Mutating an antibody Fv against a bacterial 8-oxo-dGTP diphosphatase

The target was a bacterial 8-oxo-dGTP diphosphatase, a type of enzyme that clears oxidized guanine nucleotides before they enter DNA.

Target sequence: MKVVKVTGAIIQNKNKFLICRRGPNEKASGYWEFPGGKLELNETLEDCMLRELKEELCIDGVLHSLYDNYSFKAKEVTYDLYFFRIKKYHGKLTKTVHDAIKWVELKDFDNYSFLPGDEPLITKLKKDDNI

Starting Fv: VH: QVQLQESGPGLVAPSQSLSITCTVSGFSLTKYLVNWVRQPPGKGLEWLGMIDVDGDTDYNSALKSRLSISKDNSKSQVFLKMNSLHTDDTARYYCAREQLGGLAYWGQGTTVTVSS VL: DIVLTQSPASLSASVGETVTITCRASGNVGYNLAWYQQKQGKSPQLLVYYVSNLLDGVPSRFSGSGSGTQYSLKINSLQPDDFGSYYCQHHDDTITFGGGTKLEIK

A model of the two together, with the target as the first chain:
């Protein structure tokens, strides 16, 4: 069983969350996700999260905390997912690999098709009275 | 090879001010937060405050009126200042780099004794 | 402000024994709990991050667990090098340490 560690970012402004749509040349094109990516060799989870924010959105993020961690099985790969809350960021949000980015309230998430691996996070966010 | 090293005055009289310098190497103060922690003799760890990559600070609420943390990114230095010293401020003072939800790298600490 | 209460405050044990140190939080700290070891006269050393992840080089006889407000550090088969003080720590915008647990040789 192959295990792949993946980071994802929860970027929040008041009651809205940043979500990103996968571009036409990627697997699961058109699905929405929390921005992030796979851990690289010799990289901590936190360094991975910051690197992905820079690469995908052109921002320098400051992490707040680890919000959720869980496994997701797809085919012959187990994804070990780590979702970090972002305290703040510097720079102008600029999509690089995604074909859309949007600020969306949780109550409106049902209007978007998310990657299956992100659905447990969304369920947790919707139940969280402190978010 | 991440390193932090504290340098302080050693002995200070009550009512005076304490200044400690943390010199860092192997990382940039523009990328990592630095925290200050102290430990009185025979007692536990007490967080004092932190300075983030932008120079924003947070402090232990009980000590906030007496504390000031600043830094100079170009010199790779973080500064702790504490005013109005009491004998209860006698402790070993540490600077530490935050990572992995904790303080992954510590200096060796510097002992400050507040005594007349 | 979160308050962390460690128990026991001190503990005597023999080499080869298994011990558990607990940390209770005054509110939900989630995954953001760490454990430190401090040997006499030395700086604290991070052992466990995000509740249960061992820092590289930490022996596998150490394990962290817990959720919500109740957390534990377990040390299996104590070695002479394991004696010292242990602290739990929570972080959010600030850092809070537990009061510590002193582990002494019996």

The site ran from target Thr44 and the helical residues Leu45 to Asp47 across neighbouring strands, which carried Asp60, Val62 to Asn69, Phe84, Lys87, Lys88 and His90. Antibody residues are marked heavy or light and numbered sequentially along each chain, rather than by an antibody scheme. Every structure and outcome here was computed, and none was measured in a lab. Each step mutated the best design so far, called the parent.

Step 1. With heavy G101N, the Fv was predicted to bind far less readily. In the parent, this CDR-H3 glycine made a backbone hydrogen bond to target Glu46. The mutant could not be placed reliably on the target, perhaps because a side chain crowded the loop or altered its shape. Glycine stayed.

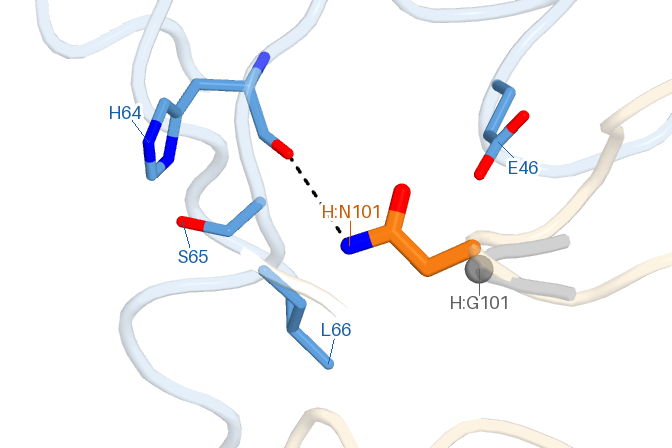
Heavy G101N is shown with the old residue in gray, the new one in orange, and target Glu46, His64, Ser65 and Leu66 in blue. In every panel, a dashed line is a polar contact in that particular model; only those that persist from model to model count as bonds in the text.

Step 2. Versus the parent, the variant with heavy Q99H and heavy G101R was modelled as much the weaker binder. Heavy Gln99 had hydrogen-bonded to target Thr44, so both mutations fell on CDR-H3 contact residues. No dependable complex emerged, and their separate effects could not be judged. Both were dropped.

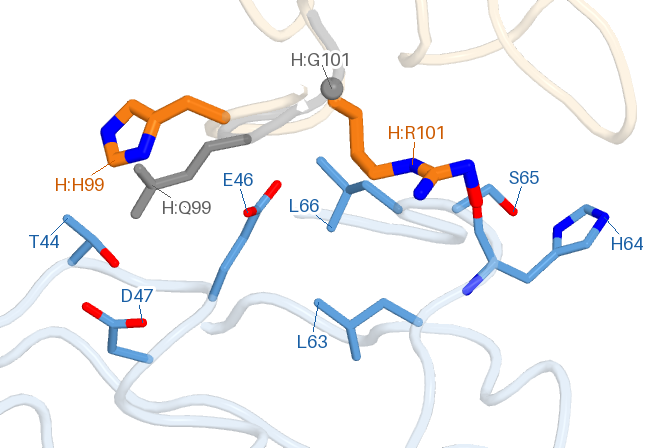
Heavy Q99H and G101R are shown with target Thr44, Glu46, Asp47 and Leu63 to Leu66.

Step 3. Predicted affinity after heavy G101T and light Y31K stood far below the parent's. Light Tyr31, in CDR-L1, had lain against target Leu66, Asp68 and Asn69 and hydrogen-bonded to Asp68. The mutant's placement was uncertain. Given step 1, losing the glycine may have been enough, so little could be said of the lysine. Neither was kept.

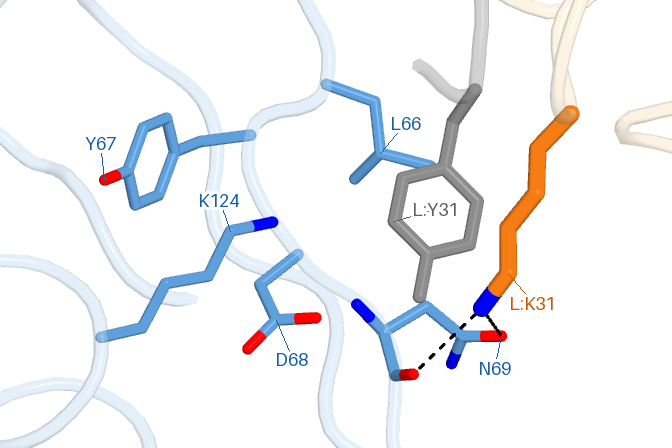
Light Y31K is shown with target Leu66 to Asn69 and Lys124.

Step 4. With heavy D54Y, the Fv was predicted to bind more readily. The CDR-H2 aspartate had formed a salt bridge with target Lys88 and a hydrogen bond to His90. Tyrosine gave these up, but rested against target Asp60, Val62 and His90 and hydrogen-bonded to the Asp60 backbone. Its broad ring probably repaid the lost charge pair, since heavy Asp52 and Asp56 still engaged target Lys88. This became the parent.

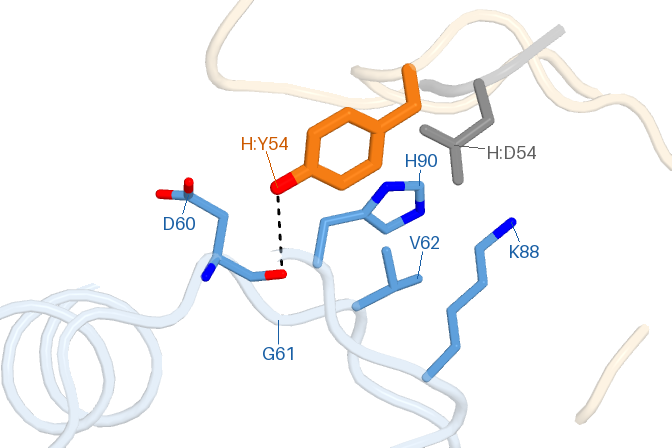
Heavy D54Y is shown with target Asp60, Val62, Lys88 and His90.

Step 5. Versus the parent, the variant with heavy Y32S and heavy D52Y was expected to be a far weaker binder. Heavy Tyr32, in CDR-H1, had touched and hydrogen-bonded to target Asp47, while heavy Asp52 had paired with target Lys88. The mutant found no convincing fit. Serine's short reach, the missing charge or both may have been responsible, and the pair was discarded.

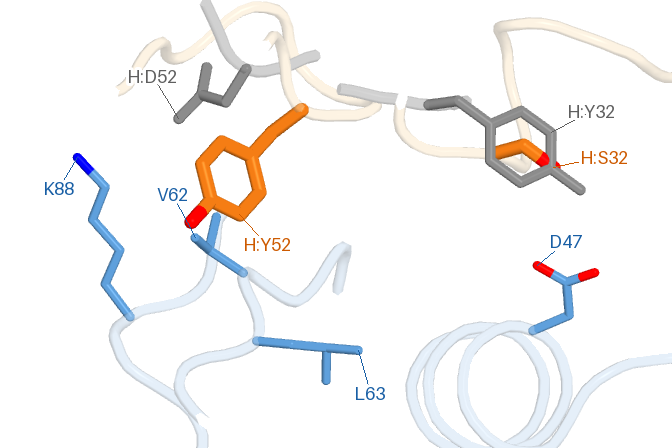
Heavy Y32S and D52Y are shown with target Asp47, Val62, Leu63 and Lys88.

Step 6. Computed affinity after heavy D52V and heavy L100A fell far below the parent's. Valine removed a salt-bridge partner of target Lys88, and alanine trimmed the CDR-H3 side chain that had leaned on target Thr44. Either loss could have mattered, but the complex was too uncertain to show new contacts. The parent was retained.

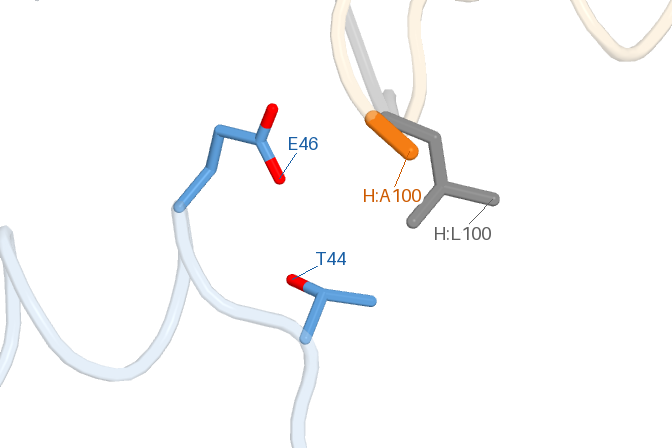
Heavy L100A is shown with target Thr44 and Glu46.

Step 7. With heavy Y54H and light D92S, the Fv was modelled as binding much less readily. Light Asp92, in CDR-L3, had only grazed target His64, whereas heavy Tyr54 had covered target Asp60, Val62 and His90. The smaller histidine ring was a plausible cause, though neither mutation was tried alone and no reliable arrangement was found. Both were set aside.

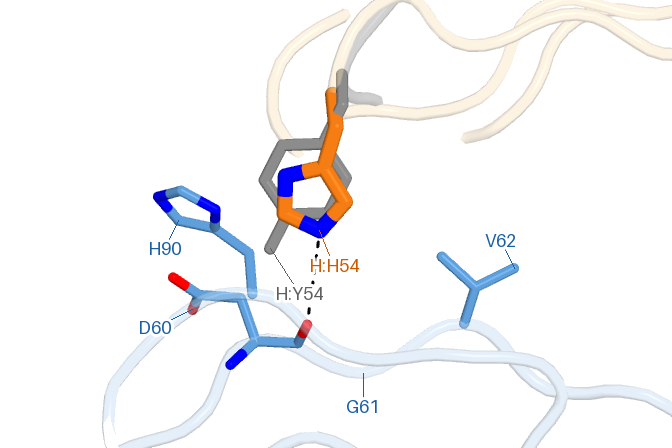
Heavy Y54H is shown with target Asp60, Gly61, Val62 and His90.

Step 8. Versus the parent, heavy D56K was predicted to be much the weaker binder. This CDR-H2 aspartate had formed a salt bridge with target Lys88. Reversing its charge probably turned attraction into repulsion, and the Fv no longer settled clearly on the site. Aspartate stayed.

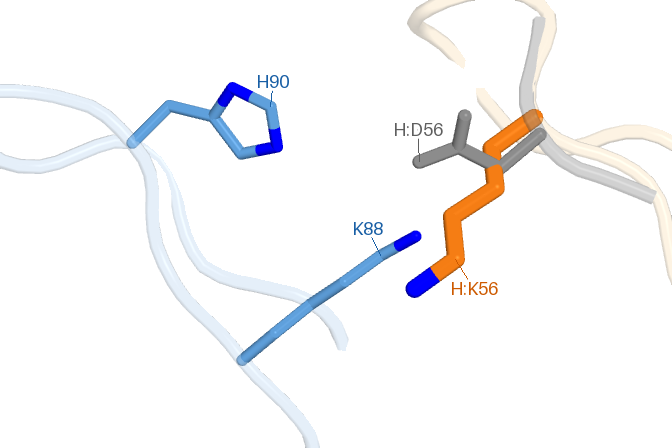
Heavy D56K is overlaid on the parent's pose beside target Lys88 and His90.

Step 9. Expected affinity after heavy D56E stood below the parent's. Glutamate preserved the salt bridge with target Lys88, so the contacts did not explain the decline. Its extra methylene may have made the same pairing more strained or harder to hold still. The mutation was not kept.

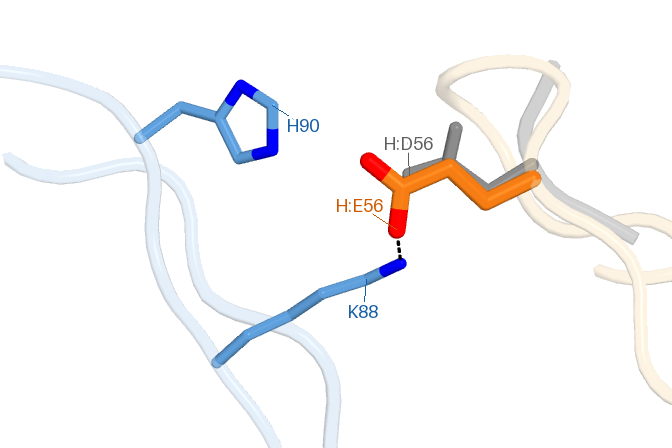
Heavy D56E is shown with target Lys88 and His90.

Step 10. With light D92E and light D93P, the Fv was predicted to bind more readily. The longer light Glu92 reached target Ser65, while light Asn32 lost its packing there. Light Asp93 had made a hydrogen bond to target His64 and a salt bridge with Lys87, and proline instead nestled against both. Closer packing or a stiffer CDR-L3 may have outweighed the lost polar bonds, but neither mutation could be credited alone. Both were carried forward.

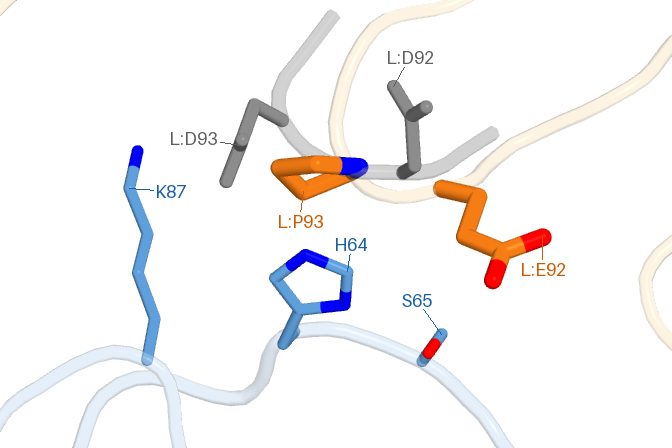
Light D92E and D93P are shown with target His64, Ser65 and Lys87.

Step 11. Versus the parent, the variant with heavy D52E and light Y31L was computed to be the stronger binder. Heavy Asp52 had paired only with target Lys88, whereas glutamate bridged to both Lys87 and Lys88 and touched Val62. Light Leu31 maintained the packing against target Leu66, Asp68 and Asn69 without tyrosine's hydrogen bonds. Meanwhile, heavy Tyr54 left target Val62 and moved its hydrogen bond from the Asp60 backbone to that side chain. Glutamate's reach was a plausible benefit, though it was not isolated. Both mutations entered the parent.

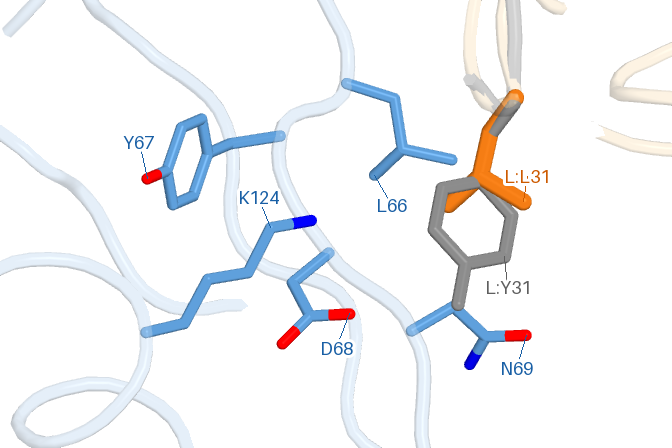
Light Y31L is shown with target Leu66 to Asn69 and Lys124.

Step 12. Predicted affinity after light N32L stood far below the parent's. This CDR-L1 asparagine had sat against target Ser65 and Leu66 and hydrogen-bonded to the Leu66 backbone. Leucine is similar in size but cannot make that bond, which may explain why no well-defined complex formed. Asparagine stayed.

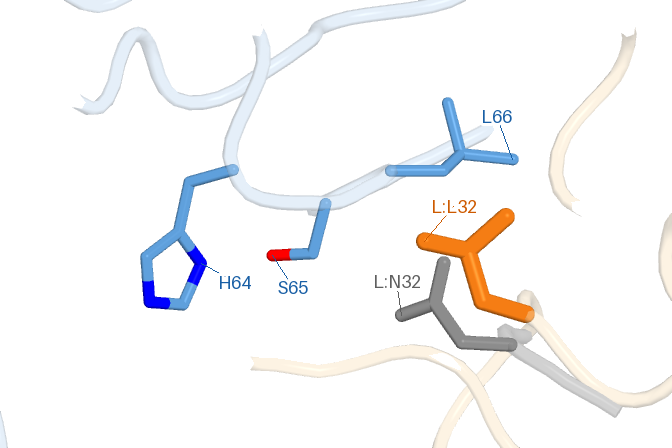
Light N32L is overlaid on the parent's pose beside target His64, Ser65 and Leu66.

Step 13. With heavy G101K and light P93I, the Fv was expected to bind less readily. Heavy Lys101 hydrogen-bonded to the target His64 backbone, so a side chain could be accommodated here. However, the backbone bond to target Glu46 disappeared, as did the bond from heavy Tyr32 to target Asp47. Light Ile93 touched target His64 but no longer Lys87. These losses probably outweighed the new bond, and the pair was dropped.

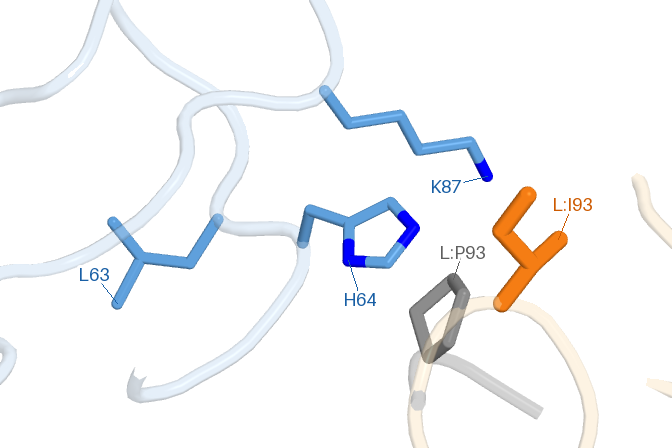
Light P93I is shown with target Leu63, His64 and Lys87.

Step 14. Versus the parent, light N32Y was modelled as a far weaker binder. Its position on the target was unresolved. Tyrosine can hydrogen-bond, but its hydroxyl lies much farther out than asparagine's amide. Together with step 12, this suggested that the backbone of target Leu66 called for a short polar partner. The parent was unchanged.

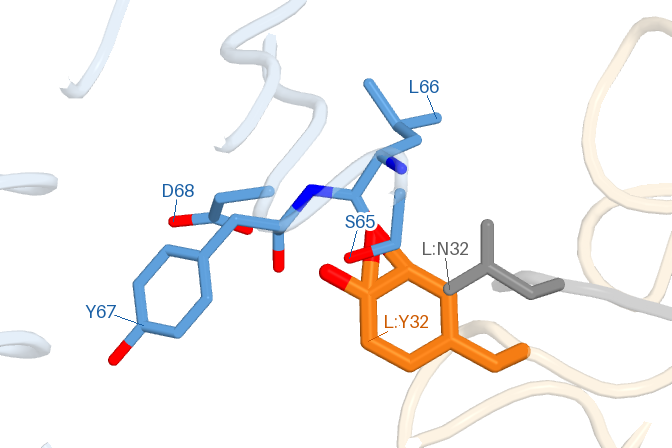
Light N32Y is shown with target Ser65 to Asp68.

Step 15. Computed affinity after heavy L100Y stood above the parent's. Like leucine, tyrosine lay against target Thr44 and made a backbone hydrogen bond to Glu46. Elsewhere, heavy Tyr54 regained packing against target Asp60. The local contacts did not explain the gain, although the ring may have covered the start of the helix more fully. The mutation was kept.

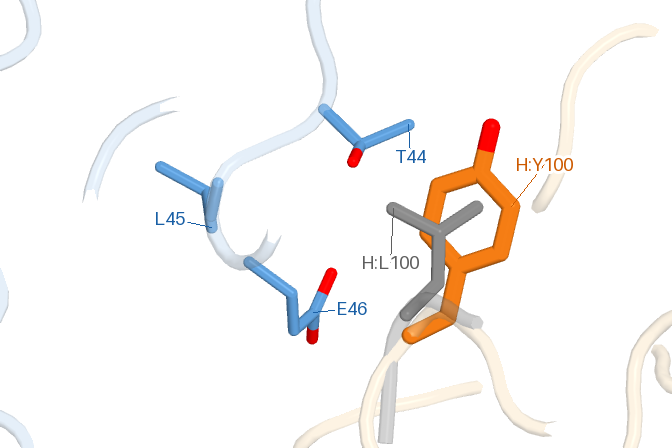
Heavy L100Y is shown with target Thr44, Leu45 and Glu46.

Step 16. With heavy V53P and light H91R, the Fv was predicted to bind more readily. In the parent, light His91 of CDR-L3 only brushed target His64 and Ser65. The longer arginine hydrogen-bonded to the backbone of target Leu63 and His64, whose carbonyls suit its donor-rich tip. Heavy position 53 made no lasting target contact before or after, but proline could have shaped CDR-H2, so the credit remained unassigned. Both were kept.

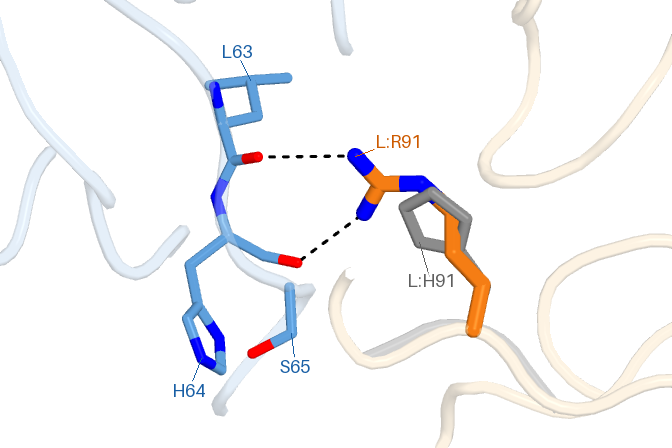
Light H91R is shown with target Leu63, His64 and Ser65.

The best design came from step 16 and carried heavy D52E, V53P, D54Y and L100Y with light Y31L, H91R, D92E and D93P. It was predicted to bind far better than the starting Fv, through a confidently modelled interface.

Final Fv: VH: QVQLQESGPGLVAPSQSLSITCTVSGFSLTKYLVNWVRQPPGKGLEWLGMIEPYGDTDYNSALKSRLSISKDNSKSQVFLKMNSLHTDDTARYYCAREQYGGLAYWGQGTTVTVSS VL: DIVLTQSPASLSASVGETVTITCRASGNVGLNLAWYQQKQGKSPQLLVYYVSNLLDGVPSRFSGSGSGTQYSLKINSLQPDDFGSYYCQHREPTITFGGGTKLEIK

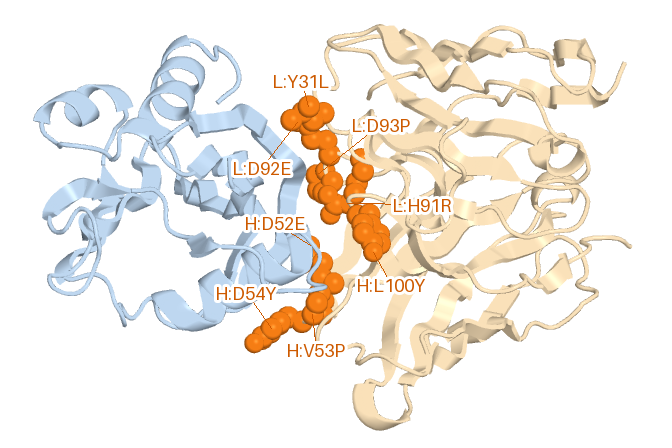
The final complex is shown with the target in pale blue, the Fv in pale orange, and side chains that differ from the start as orange spheres.

At target Lys87 and Lys88, the predictions favored an acidic CDR-H2, with heavy Glu52 reaching both lysines, the short heavy Asp56 paired with Lys88, and the unmutated heavy Asp58 paired with Lys87. Beside them, they favored tyrosine at heavy 54 over target Asp60 and His90. At the start of the helix, they favored tyrosine at heavy 100 and glycine at heavy 101, both offering backbone bonds to target Glu46. Heavy Tyr32, heavy Gln99 and light Tyr50 supplied further hydrogen bonds to that region.

Along the target strand from Leu63 to Asn69, the preferred designs reached the backbone with polar side chains of suitable length, the short light Asn32 and the long light Arg91. Light Leu31, Glu92 and Pro93 packed around them, although these, like light Arg91 and heavy Glu52, were only tested in paired mutations. The predictions argued against a positive charge or a longer acid at heavy 56, and against a nonpolar or bulky residue at light 32. Every variant that replaced heavy Gly101 or removed the acid at heavy 52 was also predicted to bind more weakly.